# Nanobody mutations against a PD(D/E)XK endonuclease domain

The nanobody covers several strands, a neighboring helix and adjoining loops of a PD(D/E)XK endonuclease domain-containing protein from Oscillospiraceae. This surface mixes hydrophobic and charged side chains.

Target: MHSSYFVLKNKEGKQAEQIVKDYLTGRGYTVQDVSEEQDNYQNDIDFIVQKDGRTSKIEVKLDTRLAKTQNIAFEDAFYLKDKETGQTETREGYYHYSQCDFLIFVSPADNSLYMVHFRKLKENEISLENCFKFVKFYSYTDRCQKRMRIVPVSTLKEKGLLSVFSYQ

Starting nanobody: QWQLVESGGGLVQAGGSLRLSCTASGFTVSGTDLGWYRQTAGNEREWVAFILGNGTTEYADSVKGRFTISRDNAKNTVYLQMNSLKPEDTAVYYCAAWRFDDFELTIYWGQGTPVTVSS

Predicted starting complex, target first:
């Protein structure tokens, strides 16, 4: 069980989820909080939302740098090194396994929600392949190398895959 | 119900300026993502500029420093100020708006306004 960093990240993550819940509720959606029903690391769905007989699965991410960078960043891969054997295990980031319909990035720096139509993005992934940039860095929190999959907000807008809203 | 009507296109000499207008009906431009695209014969539409619902503006590299997108909420209108025009800016210019409703993303397009930049 990781330290105070996870506690701080959990608190900030819960605040981000509350912002999204309040926003959607104010827009007339029925919001079911399922974030506490996750039993494994691959089930990241936070809300099931309903309106007019339609159901959508929502995943929420906090992103404090998005306002400045104007890039959407997805977790693409993790590289875990076994110190005794020196072998590296690769694990998929949520970009590959998330089952959400919408991925909502909460951007506190500009009080905005960046709503990505994730299901449609995945359906059109081949046409987007050349639009992604990849950045690797060492995560001291996760004690591994991480690869982020990055795409400009403008690119997703051009493809009809993103909208931006103010939440205050 | 959402409609966009562009105006202000025309013929202009290289180095000149034009201001395009996009008047919206059926929705308010305040808080809505809007943008400008352009298209030449035989090519796909090319993105030019966005003004996002939060007021953030972004520009294609080919127009940065020459074009400015803005909005007038009282007139429900979005503008594209085009300065230092070049012959390669010749295109039909389209206004676009993004509707995010009921978890469906829909892009609405105007009819377009032609711009010709002569050398």
């Amino acid at each position: 069980m990781h330290s105070s960093y996870f506690v701080l990240k959990n608190k900030e993550g819960k605040q981000a989820e509350q912002i999204v819940k309040d926003y959607l509720t104010g827009r007339g959606y029925t919001v079911q909080d399922v974030s506490e029903e996750q039993d494994n690391y691959q089930n990241d769905i936070d809300f099931i939302v309903q309106k007019d007989g339609r159901t959508s699965k929502i995943e929420v991410k906090l992103d404090t740098r998005l306002a400045k960078t104007q890039n959407i960043a997805f977790e693409d891969a993790f590289y875990l090194k076994d110190k005794e054997t020196g072998q590296t295990e690769t694990r998929e980031g949520y970009y590959h396994y998330s089952q959400c319909d919408f991925l909502i990035f909460v951007s506190p720096a500009d009080n905005s929600l960046y709503m990505v139509h994730f299901r449609k993005l995945k359906e059109n992934e081949i046409s987007l392949e050349n639009c992604f940039k990849f950045v690797k860095f060492y995560s001291y929190t996760d004690r591994c190398q991480k690869r982020m999959r990055i795409v400009p907000v403008s690119t997703l807008k051009e493809k009809g895959l993103l909208s931006v809203f103010s939440y205050q | 119900q959402w409609q966009l009507v562009e105006s202000g296109g025309g013929l202009v000499q290289a180095g000149g300026s034009l201001r395009l207008s996009c008047t919206a009906s059926g929705f308010t431009v305040s808080g809505t993502d809007l943008g400008w695209y352009r298209q030449t014969a035989g090519n796909e539409r090319e993105w030019v500029a966005f003004i996002l619902g939060n007021g953030t503006t972004e520009y294609a590299d080919s127009v940065k420093g020459r074009f400015t997108i803005s909005r007038d909420n009282a007139k429900n209108t979005v503008y594209l100020q085009m300065n230092s025009l070049k012959p390669e800016d010749t295109a039909v210019y389209y206004c676009a708006a993004w509707r995010f409703d009921d978890f469906e993303l829909t892009i609405y397009w105007g009819q377009g306004t032609p711009v010709t930049v002569s050398s």

All structures are computed, and every outcome is a prediction from a modeled interface, not a measurement. Numbering is sequential along each chain, with no antibody scheme. Each mutant is made from, and compared with, the best nanobody so far, called the reference.

## Asp33→Val + Asp102→Glu + Glu104→Gln

Asp33 in CDR1 forms a salt bridge with target Lys157 and hydrogen-bonds to the backbone of target Val164. In CDR3, the Asp102 backbone bonds to target Tyr29, and Glu104 pairs with target Arg54. The mutant ranks far lower and has no reliable pose. Removing both salt bridges may contribute, but the mutations are not separated here.

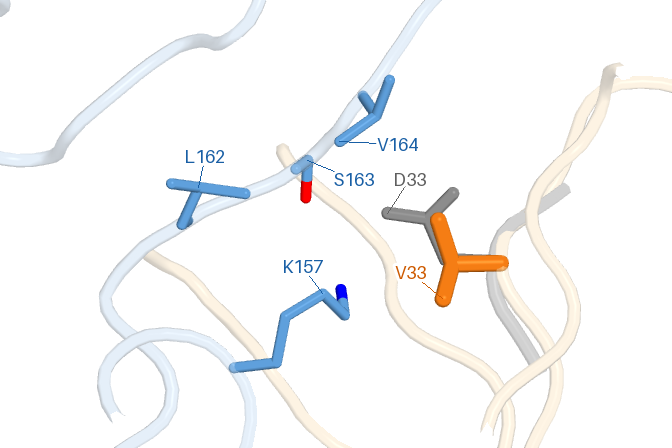
Asp33→Val overlaid on the reference pose near target Lys157 and Val164, with the old side chain gray, the new one orange and target residues blue. Only one of the repeated predictions is pictured each time, with dashes for its possible hydrogen bonds; the text goes by what most predictions agree on, which may be fewer bonds.

## Thr56→Ile + Glu58→Leu + Asp102→Gly

Thr56 and Glu58 in CDR2 graze target Gln70, while Asp102 lies near the like-charged target Asp52. The predicted effect is positive, and this mutant becomes the reference. Ile56 rests against target Gln70 and Leu58 against target Ser154. The Gly102 backbone hydrogen-bonds to target Tyr29 and Ser56, and binder Asp101 gains a backbone bond to that tyrosine. Added packing, reduced repulsion or both could explain the gain.

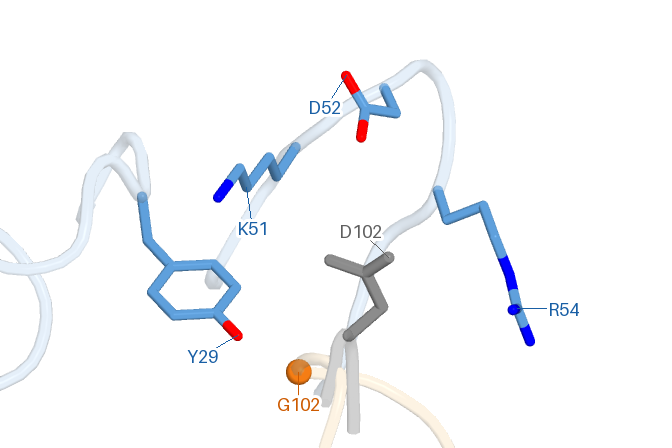
Asp102→Gly beside target Tyr29, Lys51, Asp52 and Arg54.

## Gly102→Asp

Gly102, whose backbone bonds to target Tyr29 and Ser56, reverts to aspartate. This is predicted to weaken binding, so glycine stays. Aspartate gains a salt bridge with target Lys51 but sits near target Asp52 again, and the bond to target Ser56 disappears, as does binder Asp101's backbone bond. Glycine probably suits this turn by being flexible and uncharged.

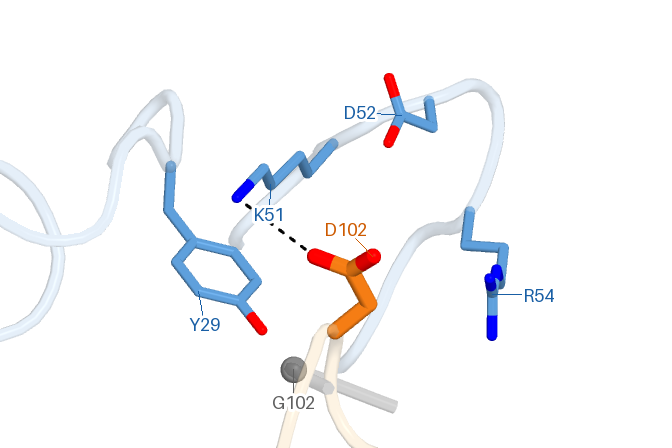
Gly102→Asp beside target Tyr29, Lys51 and Asp52.

## Leu105→Ala

Leu105 in CDR3 lies against target Leu161 and Leu162. With alanine, the nanobody is much less likely to bind, by the model, and cannot be placed confidently. A methyl group is probably too short to cover this hydrophobic patch.

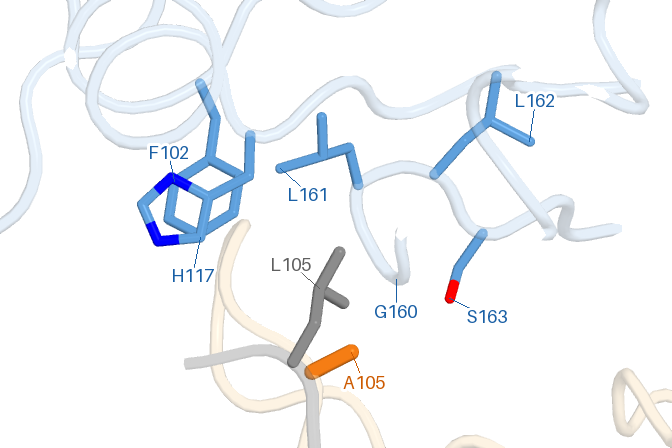
Leu105→Ala overlaid on the reference pose near target Leu161 and Leu162.

## Ile107→Lys

Ile107 in CDR3 only brushes target Gly160. The mutant ranks about the same, and the reference stands. Lysine makes marginal contact with target Glu158, suggesting that this peripheral position contributes little with either residue.

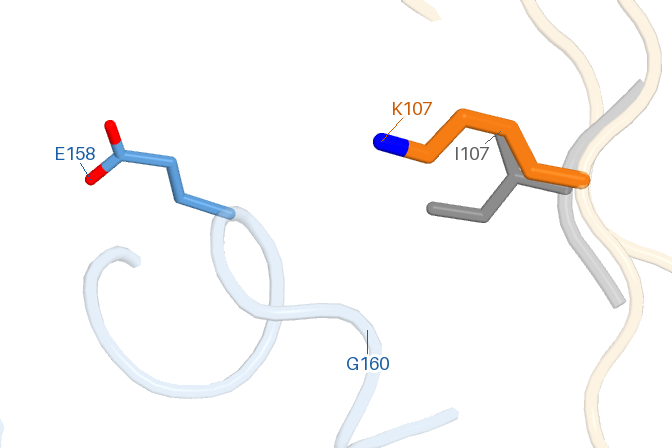
Ile107→Lys near target Glu158 and Gly160.

## Asp33→Phe

Asp33 fits against target Lys157, Ser163 and Val164, making its salt bridge and hydrogen bond. The predicted effect is strongly negative, and no dependable pose emerges. Phenylalanine can make neither polar interaction and may also be too bulky.

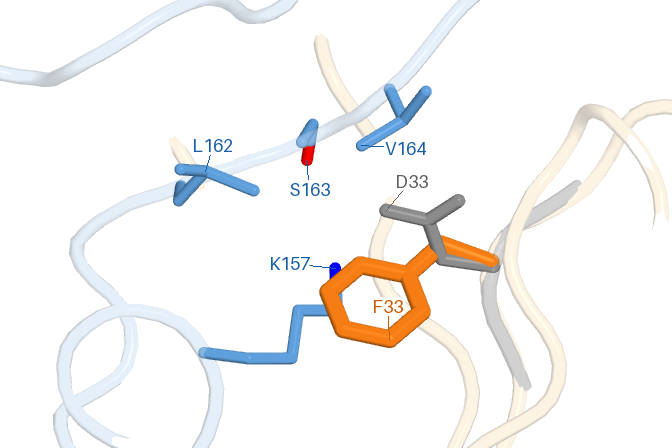
Asp33→Phe overlaid on the reference pose near target Lys157, Ser163 and Val164.

## Trp98→Tyr + Phe103→Trp + Leu105→Gln

In CDR3, Trp98 leans on target Lys157, Phe103 spans target Tyr29 and the strands around Lys51 and Ser56, and Leu105 covers target Leu161 and Leu162. The combination ranks far lower. Tyr98 retains the lysine contact, and Trp103 shifts toward target Val49 and Phe102. Gln105 trades the leucine contacts for hydrogen bonds to target Lys157, Ser163 and the Gly160 backbone. Lost hydrophobic packing would agree with the alanine result, though either aromatic swap could also cost.

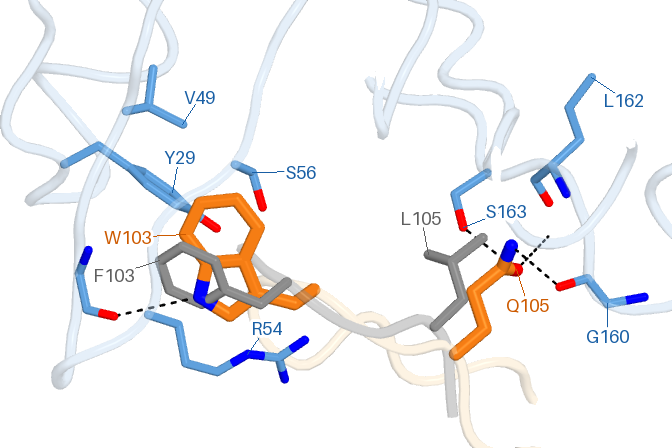
Phe103→Trp + Leu105→Gln with target Tyr29, Val49, Gly160 and Ser163.

## Asp33→Met + Trp98→Asp + Leu105→His

Asp33 and Trp98 both meet target Lys157, and Leu105 contacts the target's leucine pair. These mutations are predicted to weaken binding greatly, leaving the pose uncertain. Positions 33 and 105 are each sensitive alone, so the result says little about Trp98.

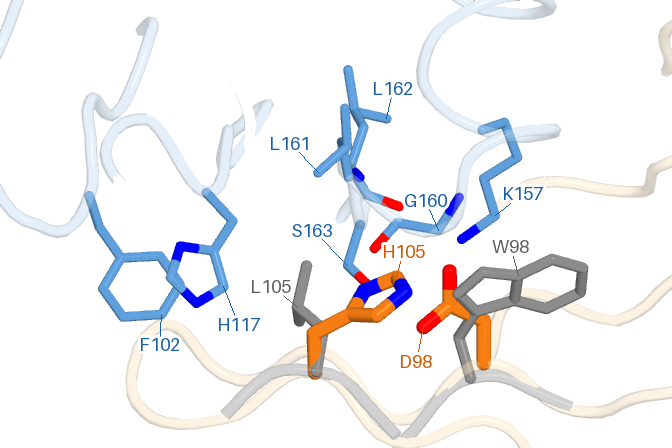
Trp98→Asp + Leu105→His overlaid on the reference pose near target Lys157, Leu161 and Leu162.

## Phe50→Pro + Leu58→Pro + Phe100→Asn

Phe50 in CDR2 lies along the target helix at Ser154, Lys157 and Glu158, and Leu58 touches the same serine. Phe100 in CDR3 nestles among target Phe102, Met115 and Phe165. The model rates this mutant far less likely to bind and finds no convincing placement. The prolines may distort CDR2, and asparagine seems poorly matched to a hydrophobic pocket.

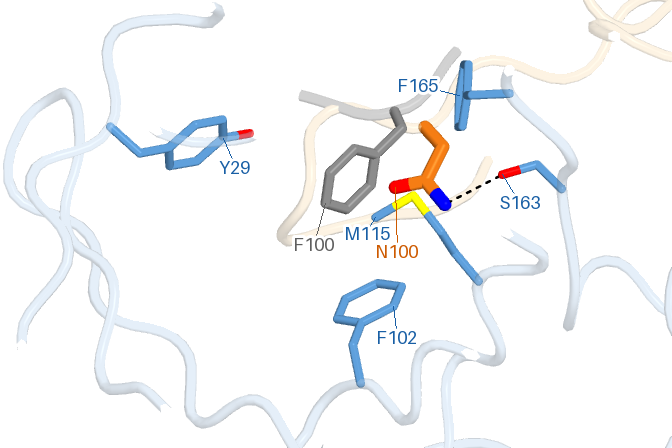
Phe100→Asn with target Phe102, Met115 and Phe165.

## Ile56→Thr

Ile56, which rests on target Gln70, returns to threonine. The mutant ranks higher and becomes the reference, keeping Leu58 and Gly102. Threonine hardly reaches the glutamine, so the contacts do not explain the gain. The earlier triple mutant apparently improved despite its isoleucine.

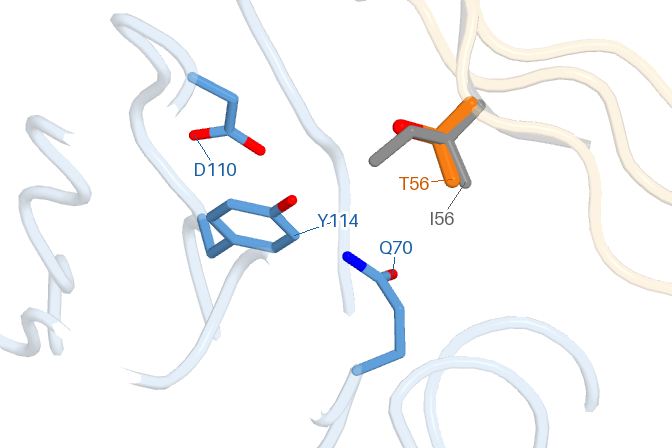
Ile56→Thr near target Gln70, Asp110 and Tyr114.

## Asn54→Lys + Thr56→Tyr + Phe100→Pro

Asn54 in CDR2 hydrogen-bonds to target Asp110, Ser112 and Tyr114, Thr56 skims target Gln70, and Phe100 occupies the hydrophobic pocket. The mutant ranks far below the reference, with no trustworthy pose. Lysine may disrupt the hydrogen bonds, while proline removes the ring and could bend CDR3. No single cause is isolated.

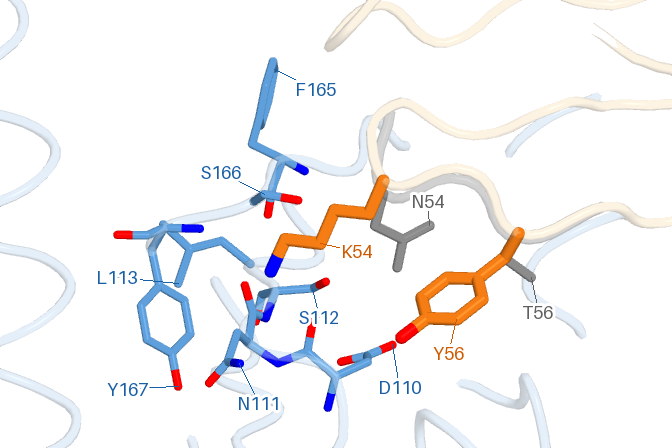
Asn54→Lys + Thr56→Tyr overlaid on the reference pose near target Asp110 and Ser112.

## Asn54→Tyr + Phe103→Asp + Glu104→Phe

Asn54 holds the same polar network, Phe103 covers target Tyr29 and nearby strands, and Glu104 pairs with target Arg54 and Lys120. The predicted effect is large and negative, and the binding geometry is unresolved. Hydrogen bonds, aromatic packing and salt bridges are all at risk, and any could account for the drop.

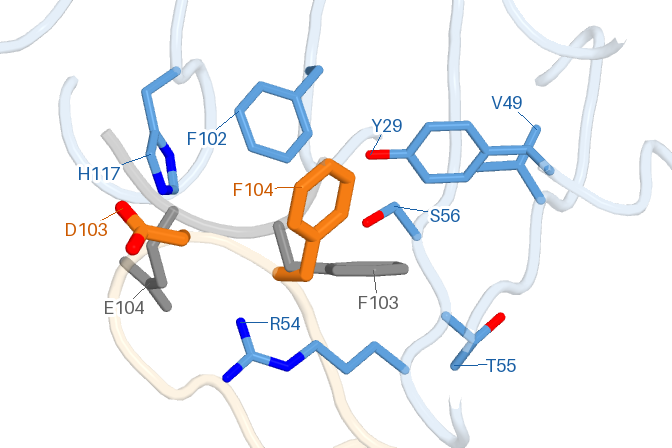
Phe103→Asp + Glu104→Phe with target Tyr29, Arg54 and Ser56.

## Asp33→Gln

Asp33 links target Lys157 and the backbone of target Val164. Glutamine is predicted to weaken binding and is not kept. It preserves the backbone bond and adds a hydrogen bond to target Ser163, but the salt bridge goes, and binder Trp47 and Phe50 lose some helix contacts. The drop is milder than with phenylalanine, suggesting that hydrogen bonding does part of this position's work while charge and short reach also matter.

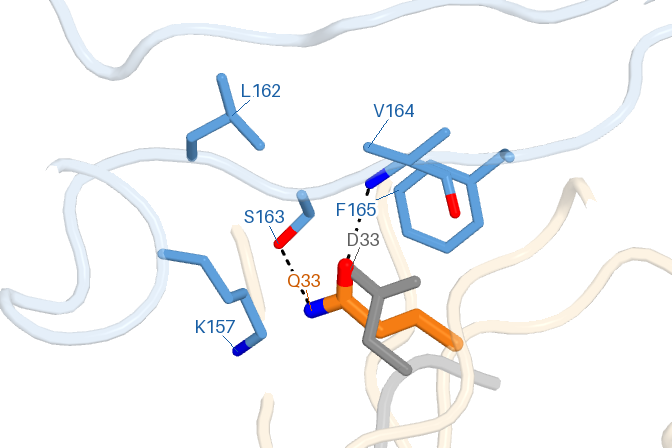
Asp33→Gln beside target Lys157, Ser163 and Val164.

## Phe100→Val

Phe100 contacts target Phe102, Met115 and Phe165. The valine mutant ranks far lower. It still touches the last two but no longer reaches target Phe102, and binder Trp98 loses a hydrogen bond to the backbone of target Lys157. Hydrophobicity alone seems insufficient when the pocket is underfilled.

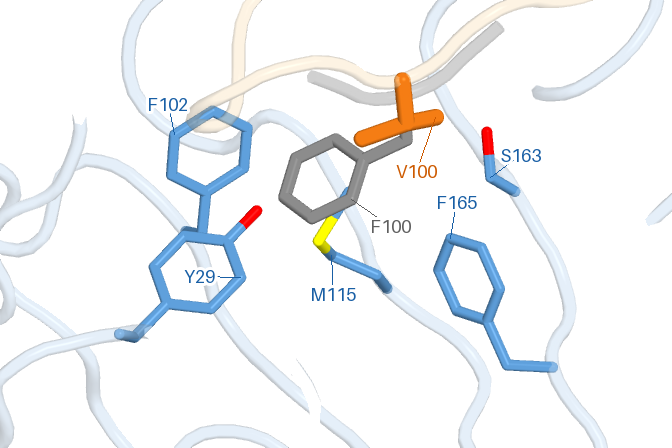
Phe100→Val with target Phe102, Met115 and Phe165.

## Phe100→Trp

Phe100 again starts among target Phe102, Met115 and Phe165. Tryptophan is predicted to strengthen binding and is carried forward. It retains those contacts and reaches target Leu24, while binder Leu105 gains contact with target Met115. The larger ring system probably fills the pocket more completely.

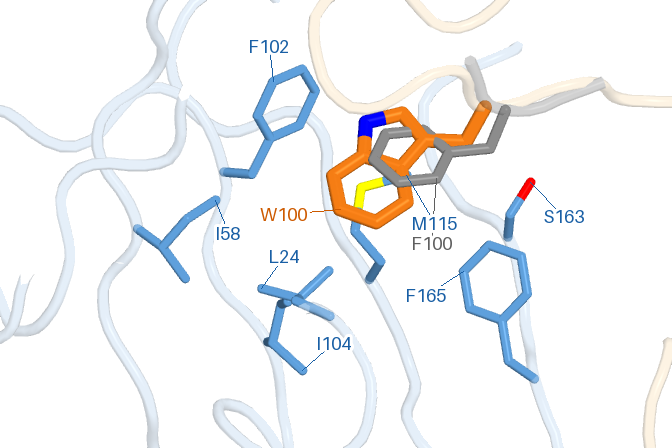
Phe100→Trp with target Leu24, Phe102, Met115 and Phe165.

## Glu58→Leu + Phe100→Trp + Asp102→Gly

The best design overall carries these three mutations and ranks far higher than the start, with a confidently modeled interface.

Final nanobody: QWQLVESGGGLVQAGGSLRLSCTASGFTVSGTDLGWYRQTAGNEREWVAFILGNGTTLYADSVKGRFTISRDNAKNTVYLQMNSLKPEDTAVYYCAAWRWDGFELTIYWGQGTPVTVSS

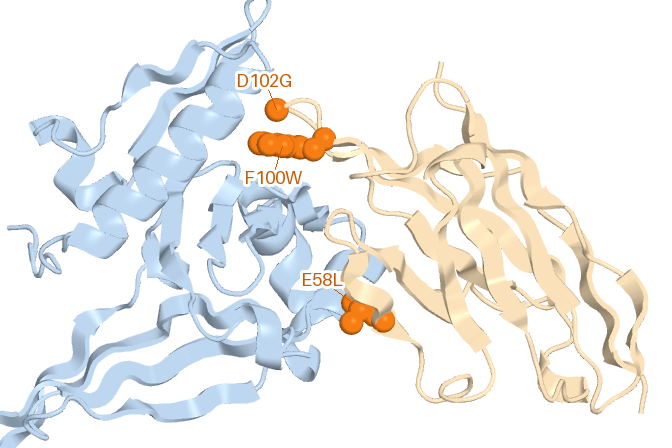
The final complex, with the target pale blue, the nanobody pale orange and side chains that differ from the start as orange spheres.

The predictions favor a large aromatic at binder position 100, with tryptophan the best tested, and leucine at 105 against target Leu161 and Leu162. They prefer aspartate at 33 to pair with target Lys157, glycine at 102 near target Asp52, and threonine over isoleucine at 56.

Binder Phe50, Leu58, Trp98 and Phe103 add packing and Asn54 supplies hydrogen bonds, though these are changed only in combination. Position 107 tolerates lysine. The predictions argue against shrinking the hydrophobic side chains at 100 and 105, neutralizing position 33, or placing aspartate at 102.